A leucine on one of the target's helices lay at the heart of this site, where side chains from all three binding loops of a nanobody met. The target was a bacterial protein containing a HicB-like antitoxin domain.

Here is the target sequence: MSVAYYIVLNHEDPGFETFVNGKAIAHALEDLDALCEQEGLPKLESFLGQSLEELAELLDEEIDIPEDEDPGPQWFEPTEGLALVDALIAALQKQPGVLNAAEFPTTEDVLEDLTEYKSVLTAAEKIGAKWHLSLDL

And here is the starting nanobody: QVQLQESGGGLVQAGGSLRLSCTTSGFTSIILSLSWFRQAPGEEREFVGRIFVPRNATRYADSVKGRFTISRDNAKNTFYLQMNSLKTEDTAVYYCAAFQISAIAEYWGQGTQVTVSS

Predicted structure:
């Protein structure tokens, strides 16, 4: 089972590739959360926007949620995401030893994921799309 | 090490109220969800309610809807279960459980006894 954080747009066919790997970020999450706290930044998971039904599925819970009680996905502006991604890239370049993993993820692996995030969010901003992070277990 | 500790259980008369606490420690990444379960003697463990932390969204079993409320105090690393209008059938050991994303694991407390007398 592979843990990843991926990007969802509120456009099904946005005209550009939206795939991001997201595995390095997911495996480095504790170190990235610590870095966010140190830098006064919001944590990446604050952009999780999966619906209540989707979150329940992640936990392998068989809970029926009435349609009128599930607000659906939460959407964010790409500029909020870009601000965080840019700050994290800068912080990791300044403090590459903040990641504790011996093999994976390296600082370069995480930077590669963040660069992919930046590319998708930049394109999303240009078309006026909104986004959220989603966790895949 | 990650730990969950329930407190606040006790004896209460039917119609009364009780507030349980679940204090969390040792979590180094985001808790995705915190849940309350209960188990009466000789019965299966029963879901009571859950908070999905990123969305601050709550969900309750039908048997407790309108009577029980989950809340949290991030400053104290504590989640609460407020139980109102208690009934004798609410008598059980109550457990909190939390799912931590980075460990892909669910952690459980040891439970606190709630006894509702008629």
């Amino acid at each position: 089972m592979s843990v990843a954080y991926y990007i969802v747009l509120n456009h099904e066919d946005p005209g550009f590739e939206t795939f991001v790997n997201g595995k390095a970020i997911a495996h480095a999450l504790e170190d990235l959360d610590a870095l966010c706290e140190q830098e006064g930044l919001p944590k990446l998971e604050s952009f999780l926007g999966q619906s209540l039904e989707e979150l329940a599925e992640l936990l392998d819970e068989e809970i029926d949620i009435p349609e009128d009680e599930d607000p659906g996905p939460q959407w964010f502006e790409p500029t909020e995401g870009l601000a965080l991604v840019d700050a994290l890239i800068a912080a990791l370049q300044k403090q590459p030893g903040v990641l504790n993993a011996a093999e994976f993820p390296t600082t370069e692996d995480v930077l590669e994921d963040l660069t992919e995030y930046k590319s998708v969010l930049t394109a999303a901003e240009k078309i006026g799309a909104k986004w959220h992070l989603s966790l895949d277990l | 090490q990650v730990q969950l500790q329930e407190s606040g259980g006790g004896l209460v008369q039917a119609g009364g109220s009780l507030r349980l606490s679940c204090t969390t420690s040792g979590f180094t990444s985001i808790i995705l969800s915190l849940s309350w379960f209960r188990q009466a003697p000789g019965e299966e463990r029963e879901f009571v309610g859950r908070i999905f932390v990123p969305r601050n969204a709550t969900r309750y079993a039908d048997s407790v809807k309108g009577r029980f409320t989950i809340s949290r105090d991030n400053a104290k690393n504590t989640f609460y279960l407020q139980m109102n209008s208690l009934k004798t059938e609410d008598t059980a050991v109550y457990y909190c459980a939390a799912f931590q994303i980075s460990a892909i694991a669910e952690y459980w407390g040891q439970g606190t006894q709630v006894t509702v007398s008629s």

Every structure and binding effect I describe was computed rather than observed. Residues are numbered sequentially along each chain, without an antibody scheme. Each trial mutated the working design, meaning the best nanobody so far.

The first trial changed serine 33 to isoleucine in CDR1 and arginine 59 to lysine in CDR2. The serine had grazed target Leu59, while the arginine had rested on target Ile63 and Ile65 and hydrogen-bonded to the Asp64 backbone. Under these mutations, predicted binding was worse. No reliable pose emerged, and I could not separate the two effects.

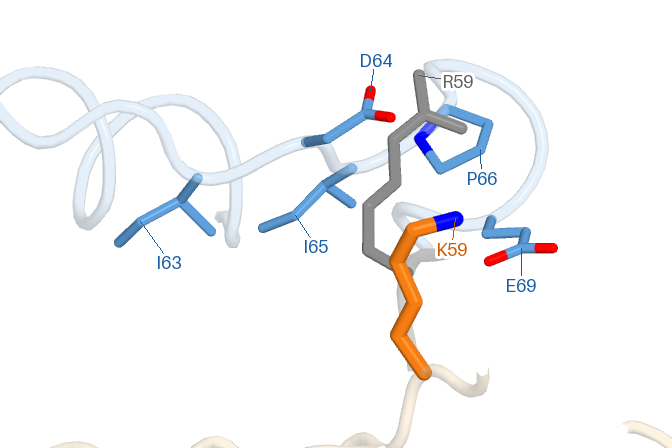
Arginine 59 to lysine, with the old side chain gray, the new one orange, and target residues including Ile63, Asp64 and Ile65 blue. Dashes in these pictures mark polar contacts in a single prediction; the text counts only contacts that most of the models share.

The second trial changed arginine 50 to asparagine in CDR2, where the arginine had formed a salt bridge with target Glu61. Of the working design and this variant, neither was predicted to be the clearly better binder, so arginine stayed. Asparagine hardly reached Glu61, and binder Arg59 lost its backbone hydrogen bond. Perhaps the salt bridge was worth little, as often happens when water competes for the charges.

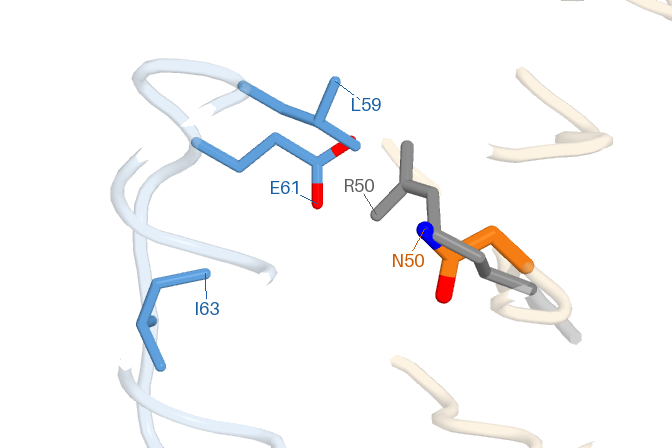
Arginine 50 to asparagine, beside target Leu59, Glu61 and Ile63.

Next came arginine 55 to glutamine in CDR2, with glutamine 100 to lysine in CDR3. Arg55 had hydrogen-bonded to the target backbone at Gly49, Gln50 and Gly72, and also to Gln74, whereas Gln100 had no steady partner. The variant lost predicted affinity. It could not be placed with confidence; I suspected the shorter reach at position 55, although the lysine may have contributed.

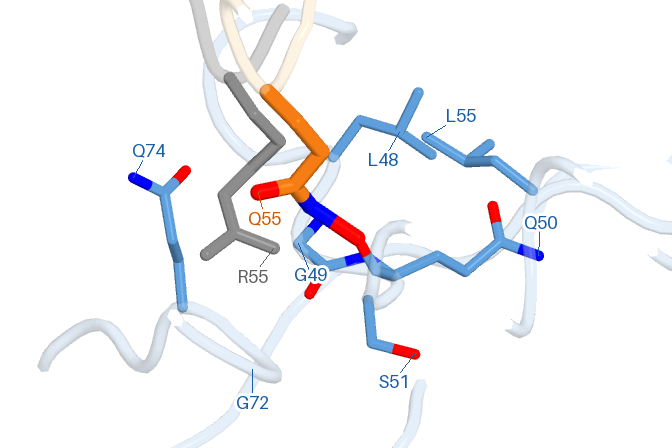
Arginine 55 to glutamine, among target Gly49, Gln50, Gly72 and Gln74.

The fourth trial changed leucine 32 to valine in CDR1, where the leucine had lain against target Leu59. With valine, modelled binding was worse. The pose was uncertain, but valine is shorter and branches closer to the backbone, so it may have fallen short of that hydrophobic surface.

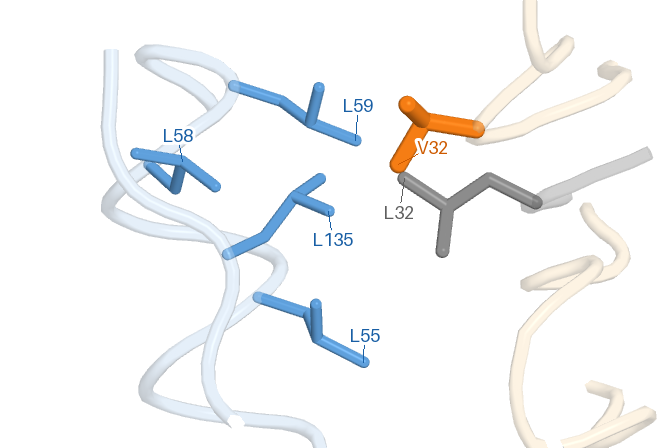
Leucine 32 to valine, near target Leu55, Leu58, Leu59 and Leu135.

The fifth trial changed leucine 32 to aspartate and serine 33 to aspartate. Both original residues had touched target Leu59, the serine only lightly. Between this variant and the working design, the prediction favored the working design. There was no dependable pose to inspect, though carboxylates would presumably pay a price for shedding water beside leucines.

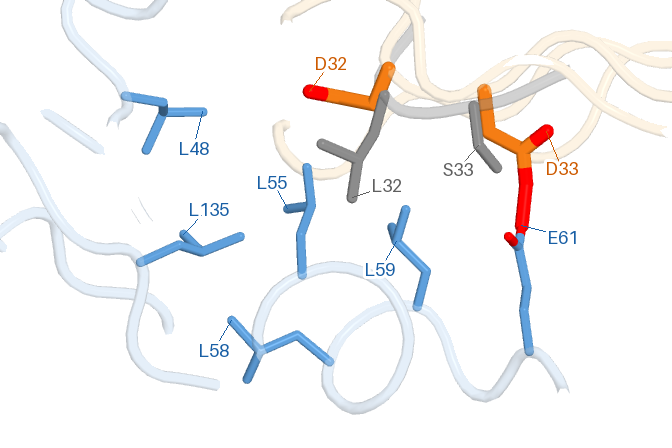
Leucine 32 to aspartate and serine 33 to aspartate, near target Leu55, Leu59, Glu61 and Leu135.

In CDR3, the sixth trial changed isoleucine 101 to glycine. The isoleucine had leaned on target Leu135. This variant lost computed affinity. Its placement was unresolved, but glycine removes the hydrophobic side chain and loosens a loop, and either could have mattered.

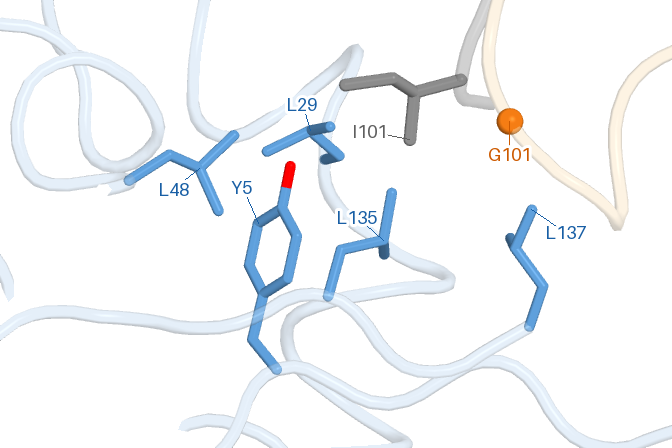
Isoleucine 101 to glycine, laid onto the earlier design's pose near target Tyr5, Leu135 and Leu137.

The seventh trial combined arginine 59 to isoleucine with serine 102 to threonine. Arg59 had contacted the target loop from Ile63 to Ile65, while Ser102 in CDR3 had no consistent contact. Under this pair, predicted binding was far better, and both mutations entered the working design. Ile59 sat against target Ile65, Thr102 brushed target Ala26 and Leu29, and binder Arg55 gained contact with target Leu52. A compact hydrophobic side chain may have suited that loop, but neither mutation was tested alone.

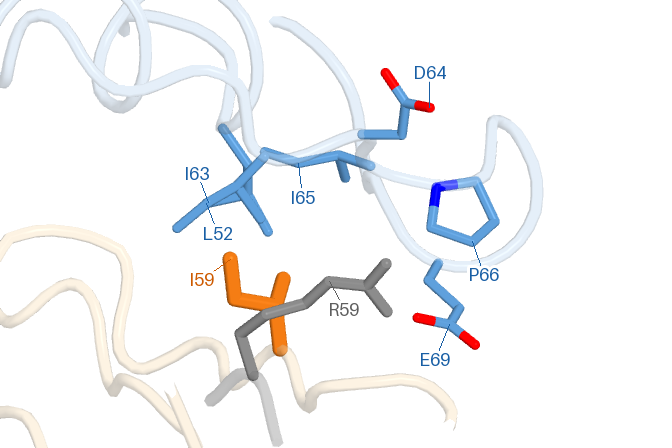
Arginine 59 to isoleucine, beside target Ile63, Asp64 and Ile65.

The eighth trial changed alanine 103 to arginine, at a CDR3 position with no steady hold on the target. Of the two designs, the one with alanine was expected to bind better. Arginine found no partner either, and neighboring Ile104 came away from target Val3, suggesting that the larger residue disturbed the loop.

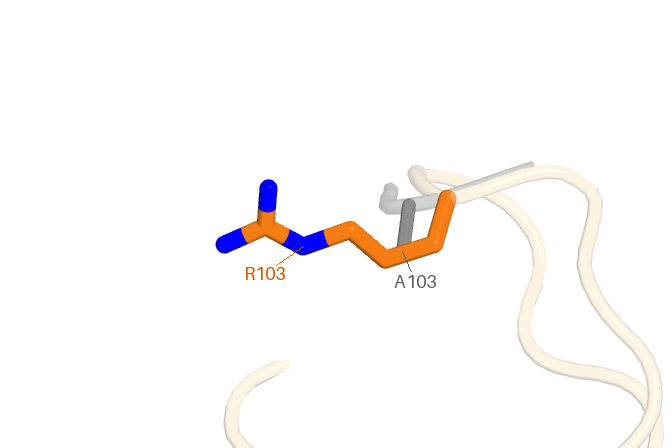
Alanine 103 to arginine, with no target residue close enough to be drawn.

The ninth trial changed arginine 55 to aspartate. The arginine had kept its hydrogen bonds to the target backbone while lying against Gly49, Leu52 and Gln74. The variant lost a great deal of predicted affinity. No trustworthy pose resulted, but the chemistry offered a likely reason: backbone carbonyls need hydrogen-bond donors, and an aspartate side chain is short, negative and normally unable to donate.

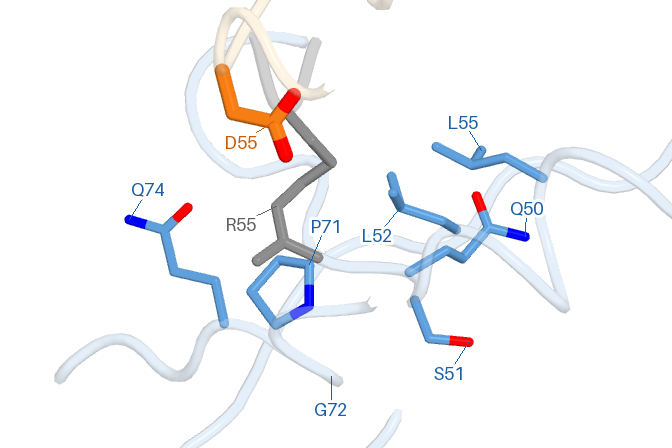
Arginine 55 to aspartate, laid onto the earlier design's pose near target Gln50, Leu52, Gly72 and Gln74.

The tenth trial changed isoleucine 30 to asparagine in CDR1, where the isoleucine had touched target Leu29 and Glu45. With this mutation, computed binding was better, and it was carried forward. Asparagine retained only the Leu29 contact, so packing did not explain the gain. A neutral polar group may have been more comfortable near the target's acidic residues.

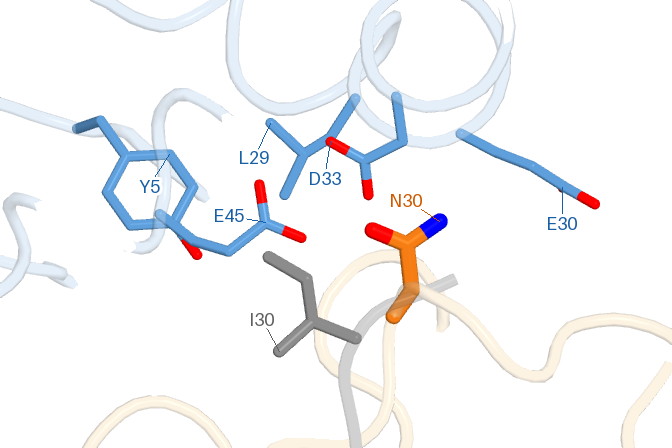
Isoleucine 30 to asparagine, near target Leu29, Glu30, Asp33 and Glu45.

The eleventh trial paired isoleucine 59 to histidine with phenylalanine 99 to methionine. Binder Ile59 had touched target Ile65, and Phe99 in CDR3 had spanned target Leu59 and Leu137. Of the two, the working design was by far the better predicted binder. Histidine reached both Ile63 and Ile65, but methionine kept only Leu59, and binder Asn30 left target Leu29. Binder Glu106 also moved away from the like charge of target Glu61, evidently not enough to compensate. Losing the broad phenyl ring was a plausible cause, as was the polarity of histidine.

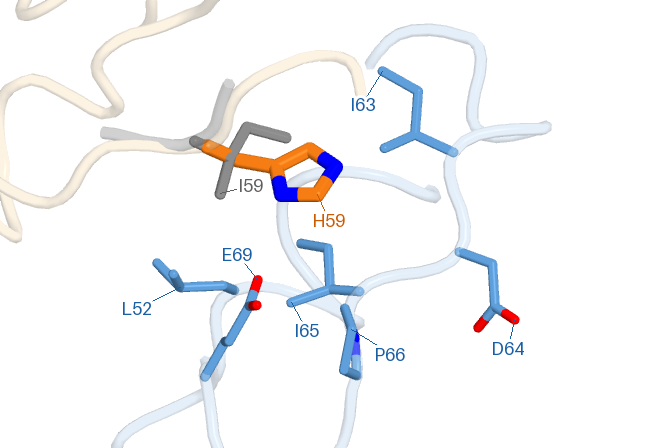
Isoleucine 59 to histidine, beside target Ile63, Asp64 and Ile65.

The twelfth trial changed phenylalanine 52 to arginine and arginine 55 to serine, both in CDR2. Phe52 had nestled among target Leu52, Leu55, Ala56 and Ile65, while Arg55 had held the target backbone. The variant roughly kept its predicted affinity and was not adopted. In a different pose, Arg52 hydrogen-bonded to the backbone of target Leu48, Gln50 and Gly72, and Ser55 bonded to target Gln74. The new arginine seemed to have taken over much of the old one's job.

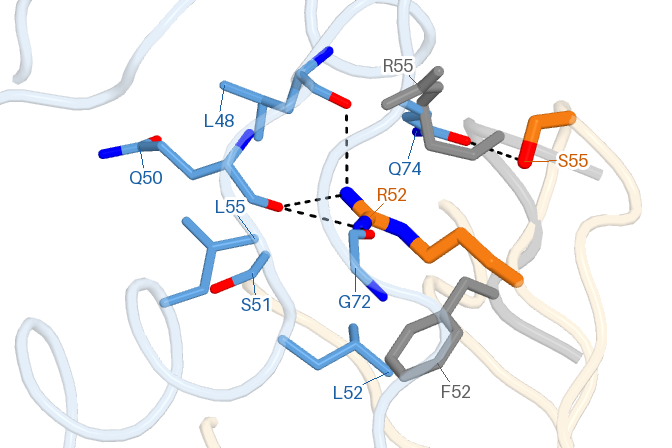
Phenylalanine 52 to arginine and arginine 55 to serine, with the old binder laid onto the new pose near target Leu48, Gln50, Gly72 and Gln74.

The thirteenth trial changed serine 33 to threonine, where the serine had just skimmed target Leu59. Under this mutation, modelled binding was better, and threonine joined the working design. Its own contact remained faint. Binder Leu32 gained target Leu55, while binder Arg50 and Ile59 lost their packing against target Leu59 and Ile65, respectively. The added methyl may have nudged CDR1 into a better fit, though these mixed changes did not settle the matter.

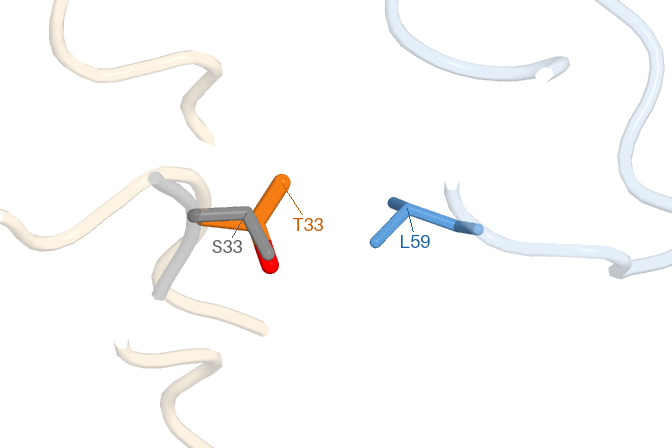
Serine 33 to threonine, next to target Leu59.

The fourteenth trial joined asparagine 30 to glutamate with arginine 55 to tyrosine. Asn30 had touched target Leu29, and Arg55 had bonded to the backbone of target Gly49, Gln50 and Gly72. Between the two designs, the prediction strongly favored the working design. Glutamate had no steady contact, and tyrosine packed broadly but kept only the Gln50 bond. Binder Leu32 also lost target Leu135, and binder Phe52 lost target Ala56. The missing hydrogen bonds, a negative charge near an acidic patch, or both could have been responsible.

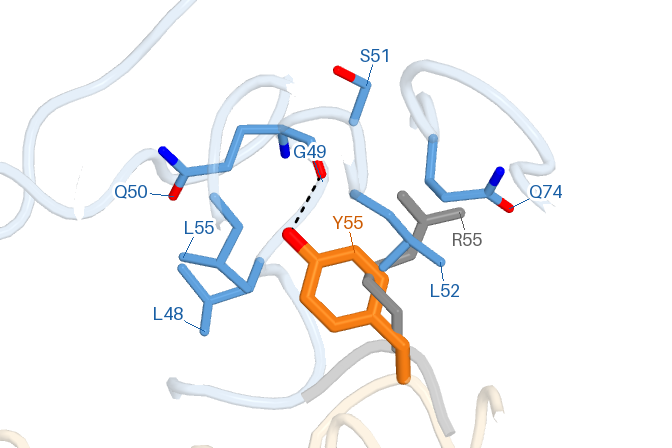
Arginine 55 to tyrosine, among target Leu48, Gly49, Gln50, Leu52 and Leu55.

The fifteenth trial changed leucine 32 to phenylalanine and threonine 102 to glutamine. Leu32 had fitted against target Leu55, Leu59 and Leu135, while Thr102 had grazed target Val3, Ala26 and Glu30. The variant suffered a large loss of predicted affinity. Phenylalanine met the same leucines, and glutamine brushed target Ala26 and Leu29. Binder Ile59 and Ile101 gained contacts, but Asn30, Phe99 and Ile104 lost target Leu29, Leu137 and Val3, respectively. Extra bulk at either position may have shifted the whole fit.

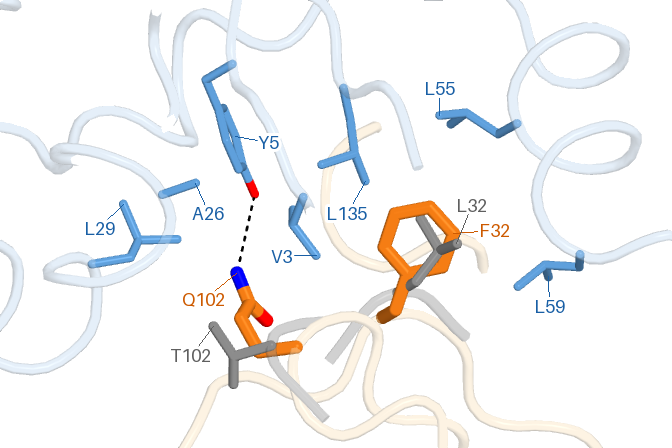
Leucine 32 to phenylalanine and threonine 102 to glutamine, near target Ala26, Leu29, Leu55, Leu59 and Leu135.

The best design overall came from the thirteenth trial. It differed from the start by Asn30, Thr33, Ile59 and Thr102, had a confidently modelled interface, and was predicted to bind far better.

Here is its sequence: QVQLQESGGGLVQAGGSLRLSCTTSGFTSNILTLSWFRQAPGEEREFVGRIFVPRNATIYADSVKGRFTISRDNAKNTFYLQMNSLKTEDTAVYYCAAFQITAIAEYWGQGTQVTVSS

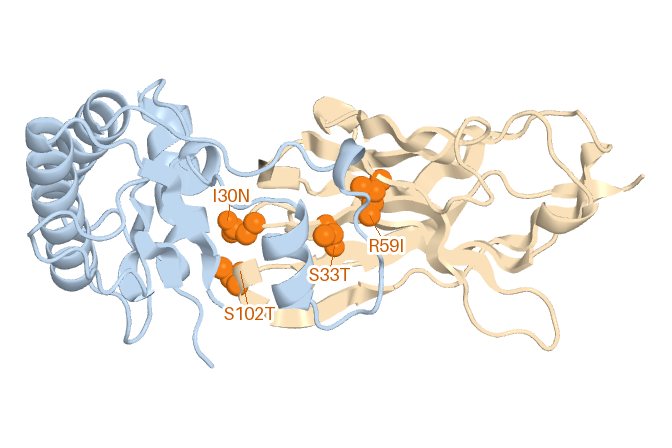
The final complex, with the target pale blue, the binder pale orange, and side chains that differ from the start as orange spheres.

So what did this target want? The predictions favored well-fitted hydrophobic side chains over its leucine-rich surface: binder Leu32 and Phe99 around target Leu59, Ile101 on target Leu135, Ile104 on target Val3, and Phe52 against the helix bearing target Leu52. Framework Phe37 and Phe47 covered target Ile63, though neither was varied. The predictions also favored a long hydrogen-bond donor reaching the target backbone at Gln50 and Gly72, supplied by arginine at binder position 55 or, in another pose, at 52. The salt bridge to target Glu61 appeared dispensable.

Around that core, they preferred a neutral asparagine at binder position 30, threonine at 33, and Ile59 together with Thr102. They argued against shrinking Leu32 or Ile101, placing arginine at 103, and removing Arg55 without another arginine to take its role. More tentatively, since those mutations came in pairs, they disfavored acidic residues in CDR1, giving up the ring at 99, and adding bulk at 32 or 102.